# Fitting a nanobody to an extensin-like domain

How does a protein grip a surface that mixes oily side chains, charges and exposed backbone? Burying the oily parts is favorable, but every polar group stripped of water needs a new partner. That was the problem posed by a patch of helices and loops on our target, the extensin-like C-terminal domain-containing protein from the Telluria group.

The target sequence: MPQPSAACKRALADATALCPNRNREADGLMGDSAHQQRKSDHNDGNAFDLTHDPESGVDCNLFSKLALLDFRVSYVIWNRQIYNADLAAKGWRPYTGKNGHTHHMHVSVRADLRDIGSPWPWASLES

The starting nanobody: ELQLVESGGGLVQAGGSLTVSCAASGRSISTYDAGWSRQAPGKERELVAVILDDGRRVYADTVKGRFTISRDNAKNTLYLQMNSLKPEDTAMYYCAAAGGDPSLGFYWGQGTQVTVSG

Computed backbone of the complex, before any changes:
């Protein structure tokens, strides 16, 4: 029985701790019907969606950059683009899925690192 | 083609200072978001510090006020200045760079060991 990973649960918890009143309407951990790859990773609990809400302090233009430097991340989809964190990746490239990911970012974590519940980089941001 | 090589690790007494370096080659480090992570034996890897391509810096709470990330574009090198070192700072330190431009990539170094003794 798949459960949301410790890494993914921590990512959303850290954003809420930083910005307690943040918009969560586009958040996700399990079972949404978006992009096939992202949907598959959500079904295994290895992905999260974080609502873009710059007025509260959760700016996915910044958070997507921070996520890519976290060693647990496999790929990020944000603002019509996808970035694979593998060393062979060529940076951000156009994302051709139907959901443009302009109201949230999607982050998939590596399955072998899903249980590492260490703080995410935004836990250390200051306002 | 960005290559990252860390250096400058070593043994240092608690309370001391040390700078580790990450020399970049192949492309300019200034076009990347760059950072340092560390992993101590038996511990999970953690992000330590980030410098974004626009110059913004972010630090883990455990190192704020003690560590400084910087970038020297002329030398194509990323630095982490570590002051007031504690035994819990003992770890393998890794640099990383992620490009925001589609023509850029994502890269990690091989690490440099920092050991802080009491």

Every structure and outcome here came from computation, with nothing measured at the bench. Numbering runs sequentially along each chain, without an antibody scheme. Mutations were always in the binder, and each variant was built on and compared with the baseline, the best design up to that point.

## CDR3 and CDR2 along the target's backbone

We begin in CDR3, with F to R at position 106. This mutant was predicted to bind far more avidly than the start, and became the baseline. The phenylalanine had rested against target Y83 and A85. Arginine still reached A85, but also hydrogen-bonded to the backbone of target L68, D70 and V73, while its own backbone bonded to Y83. Arginine can donate to several carbonyls at once, which probably explained the gain.

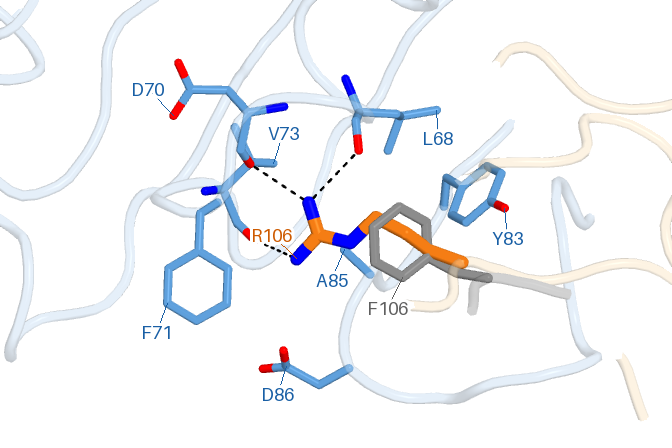
F to R at position 106, with the old side chain in gray, the new in orange, and target residues including L68, D70, V73 and Y83 in blue. Only one of the repeated predictions is pictured each time, with dashes for its possible hydrogen bonds; the discussion ignores those that don't recur across predictions.

Now, when it came to Y to R at position 59 in CDR2, with A to D at position 97 in CDR3, predicted binding got much worse, and the baseline stood. R59 kept a backbone hydrogen bond to target S124 and added a salt bridge to E126. A97 had grazed target L69, whereas D97 found no steady partner. The pose shifted, and binder D33 no longer lay against target K65. An unpaired charge may have been costly, but neither mutation was tested alone.

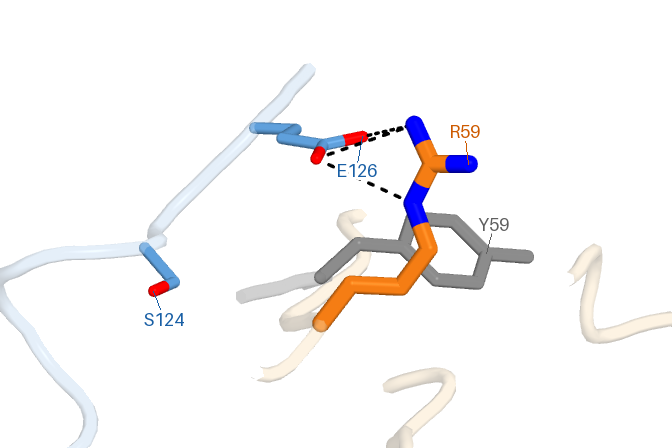
Y to R at position 59, with target S124 and E126.

The variant with S to D at position 103 was expected to bind more tightly, and was carried forward. Both side chains only brushed target A89, and binder D61 lost a backbone hydrogen bond to target S124, so the contacts did not explain this CDR3 improvement.

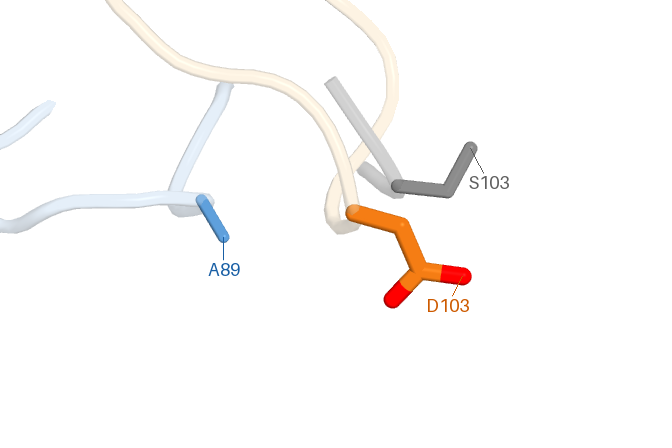
S to D at position 103, with target A89.

Staying in CDR3, the mutant with G to I at position 99 was predicted to bind much as the baseline did, and was not kept. The backbone hydrogen bond to target Y83 survived, so it evidently did not require glycine. Binder D33 lost its salt bridge to target K65, and binder Y107 its hydrogen bond to target A89, at no apparent net cost.

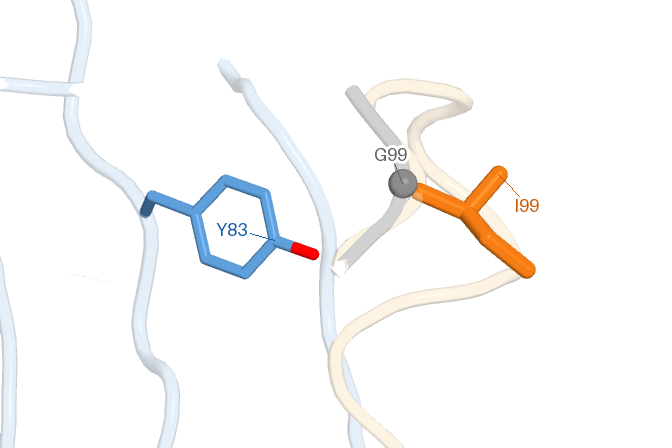
G to I at position 99, with target Y83.

When it came to Y to G at position 59, modelled binding stayed about where it was, as did the baseline. The backbone hydrogen bond to target S124 faded to a glancing contact, suggesting that neither this bond nor the ring contributed much.

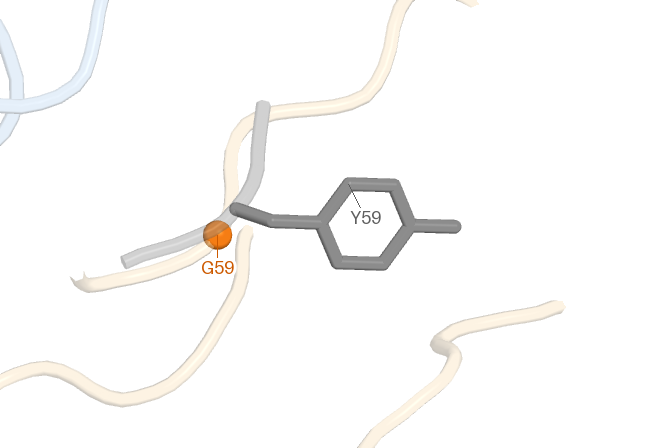
Y to G at position 59, with no target residue near enough to draw.

## Around the target's lysines

The variant with G to E at position 105 was expected to bind far less tightly, and was dropped. Glutamate retained the backbone hydrogen bond to target Y83, leaned on A89 and formed a salt bridge with K90. But its CDR3 neighbors G100, P102 and L104 lost their backbone pairing with target W92, G91 and K90. Glycine probably permitted a loop shape worth more than the new charge pair.

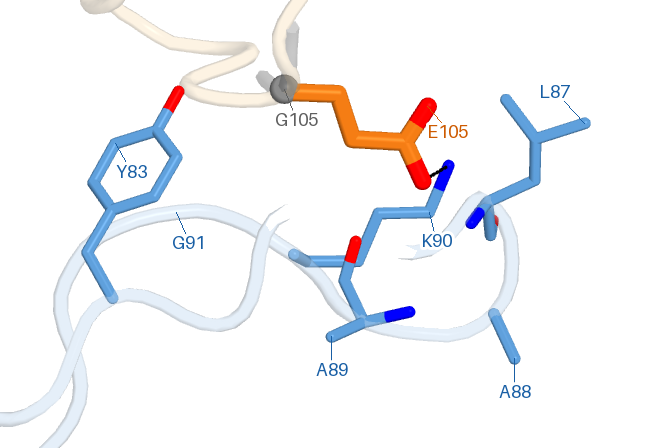
G to E at position 105, with target residues including Y83, A89, K90 and G91.

Over in CDR1, the mutant with D to E at position 33 was predicted to bind far less avidly, so aspartate stayed. Both side chains lay against target K65, but only aspartate made the salt bridge. Binder R45 also lost a backbone hydrogen bond to target S118. The extra methylene may have misplaced the charge, although the I99 variant had lost the same bridge harmlessly, so that loss alone seemed an incomplete explanation.

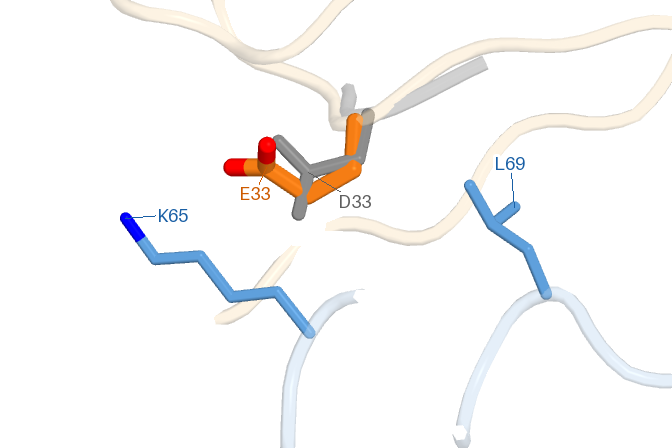
D to E at position 33, with target K65 and L69.

Now, with A to L at position 34 in CDR1 and L to S at position 104 in CDR3, computed binding got better, and both joined the baseline. Position 34 only skimmed target L69 before and after, while position 104 switched its backbone partner from target K90 to A89. The loops may have settled more comfortably, but neither mutation could be credited separately.

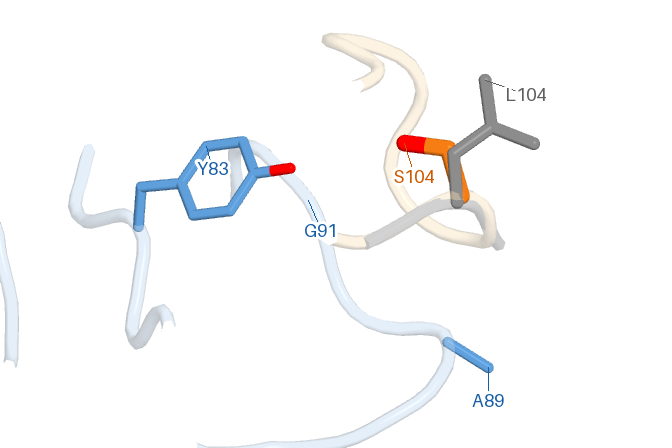
L to S at position 104, with target Y83, A89 and G91.

## CDR3 beside target Y83 and W92

The variant with G to F at position 99 was expected to bind less tightly, and was set aside. Its backbone still bonded to target Y83, but binder P102 and Y107 lost hydrogen bonds to target G91 and A89. Since isoleucine had been tolerated on an earlier baseline, the larger ring may have been harder to accommodate.

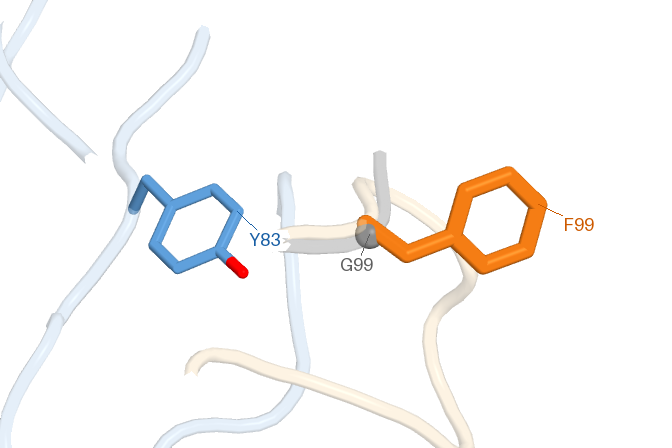
G to F at position 99, with target Y83.

The mutant combining R to F at position 56 in CDR2 with A to V at position 98 was predicted to bind about as the baseline did, and neither was retained. F56 kept arginine's contact with target L62 and added L125. V98 nestled against target L68, L69 and Y83, which alanine had hardly reached. Binder P102 and Y107 again lost their bonds, while binder S104 gained one to target G91. Added packing and loop rearrangement perhaps cancelled out.

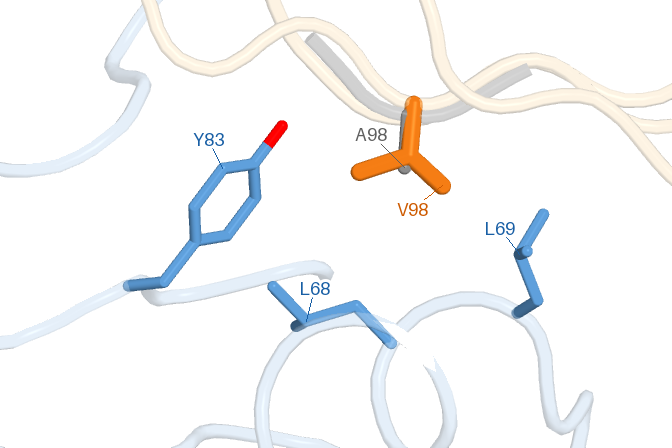
A to V at position 98, with target L68, L69 and Y83.

As for G to I at position 100, predicted binding stayed roughly level, and glycine remained. Backbone pairing with target W92 gave way to faint contacts with K65 and W92, and binder W108 settled against target L69. That particular hydrogen bond appeared dispensable.

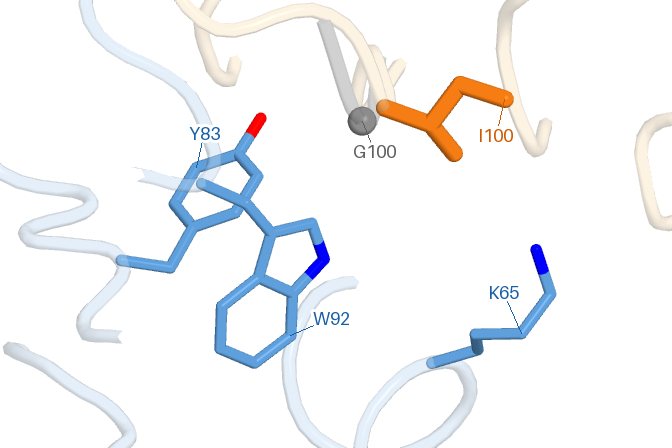
G to I at position 100, with target K65, Y83 and W92.

The variant with D to L at position 101 was expected to bind about as well as the baseline, which it did not replace. Both residues scarcely met target G91 and W92, probably why trading a charge for a hydrocarbon mattered so little.

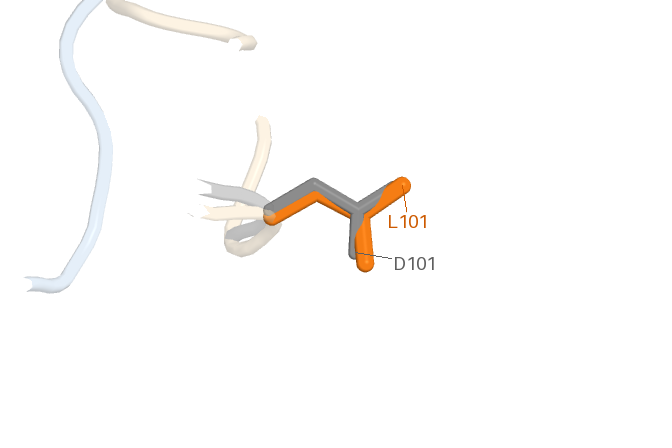
D to L at position 101, with no target residue close enough to show.

## The base of CDR3 and target L68 and L69

The mutant with G to Y at position 105 and R to W at position 106 was predicted to bind far less avidly, and was discarded. Y105 lay against target A89 but lost glycine's backbone bond to Y83. W106 contacted target Y83 and A85 and bonded to the backbone of L68, giving up arginine's bonds to D70, V73 and Y83. Binder G100, P102 and Y107 also lost hydrogen bonds. Packing apparently could not replace this network, though the pair alone could not apportion the blame.

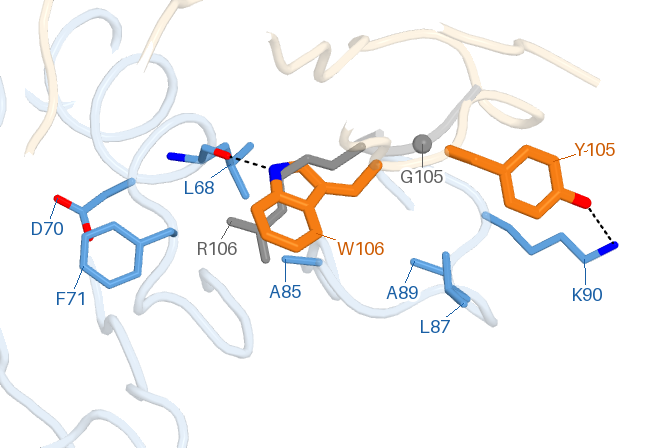
G to Y at position 105 and R to W at position 106, with target residues including L68, D70, A85 and A89.

When it came to A to Y at position 96, modelled binding got worse, and alanine stayed. Tyrosine turned a marginal contact with target L69 into close packing and a hydrogen bond to its backbone. However, binder R106 lost its backbone bond to target Y83, and binder W108 came off target F71. The larger residue seemed to gain its contacts at its neighbors' expense.

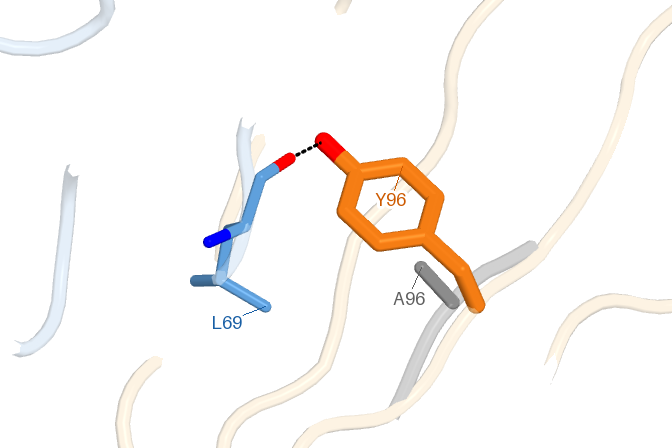
A to Y at position 96, with target L69.

The variant with only R to W at position 106 was expected to bind less tightly, and was not adopted. Tryptophan spread across target L68, V73, S74, Y83 and A85, yet of arginine's hydrogen bonds it kept just the one to L68. Binder G100, P102 and Y107 again lost theirs. An indole's lone donor was probably a poor substitute here. The penalty was smaller than with Y105 alongside, implying that the tyrosine had added its own cost.

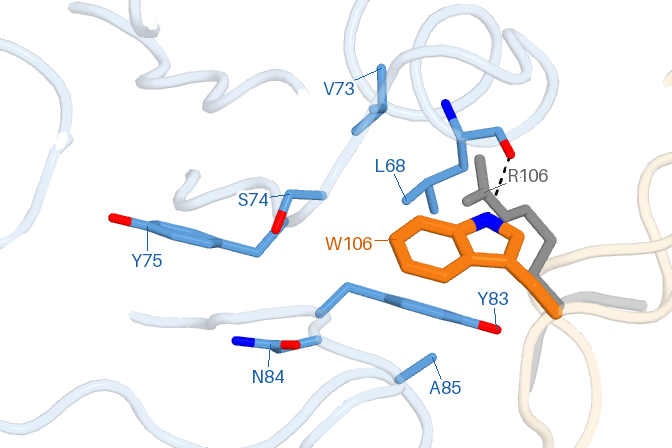
R to W at position 106, with target residues including L68, V73, S74, Y83 and A85.

## The whole interface

The best design carried A to L at position 34, S to D at position 103, L to S at position 104 and F to R at position 106. It was predicted to bind far better than the start, with a confidently modelled interface.

Its sequence: ELQLVESGGGLVQAGGSLTVSCAASGRSISTYDLGWSRQAPGKERELVAVILDDGRRVYADTVKGRFTISRDNAKNTLYLQMNSLKPEDTAMYYCAAAGGDPDSGRYWGQGTQVTVSG

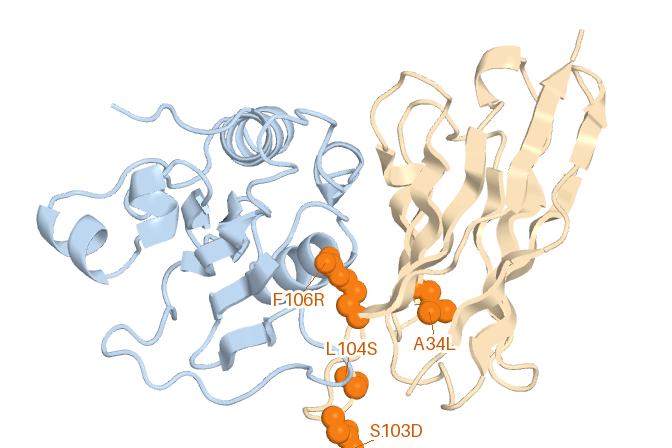
The final complex, with the target in pale blue, the binder in pale orange, and side chains that differ from the start as orange spheres.

So what did this target want from a binder? The predictions favored arginine at position 106 to satisfy the target's backbone carbonyls, glycine at 105, probably for loop shape, and the short aspartate at 33 beside target K65. They also favored D103 and the pairing of L34 with S104, for less clear reasons. Around these, binder V50 covered target L69, and the binder's framework residues R45 and W108 met target F71.

Binder positions 59, 100 and 101 tolerated the single mutations tried, without benefit. The predictions argued against the aromatic residues tried at 96, 99, 105 and 106, glutamate at 33 or 105, and R59 combined with D97. Above all, they favored preserving CDR3's hydrogen-bond network as a whole over adding bulk.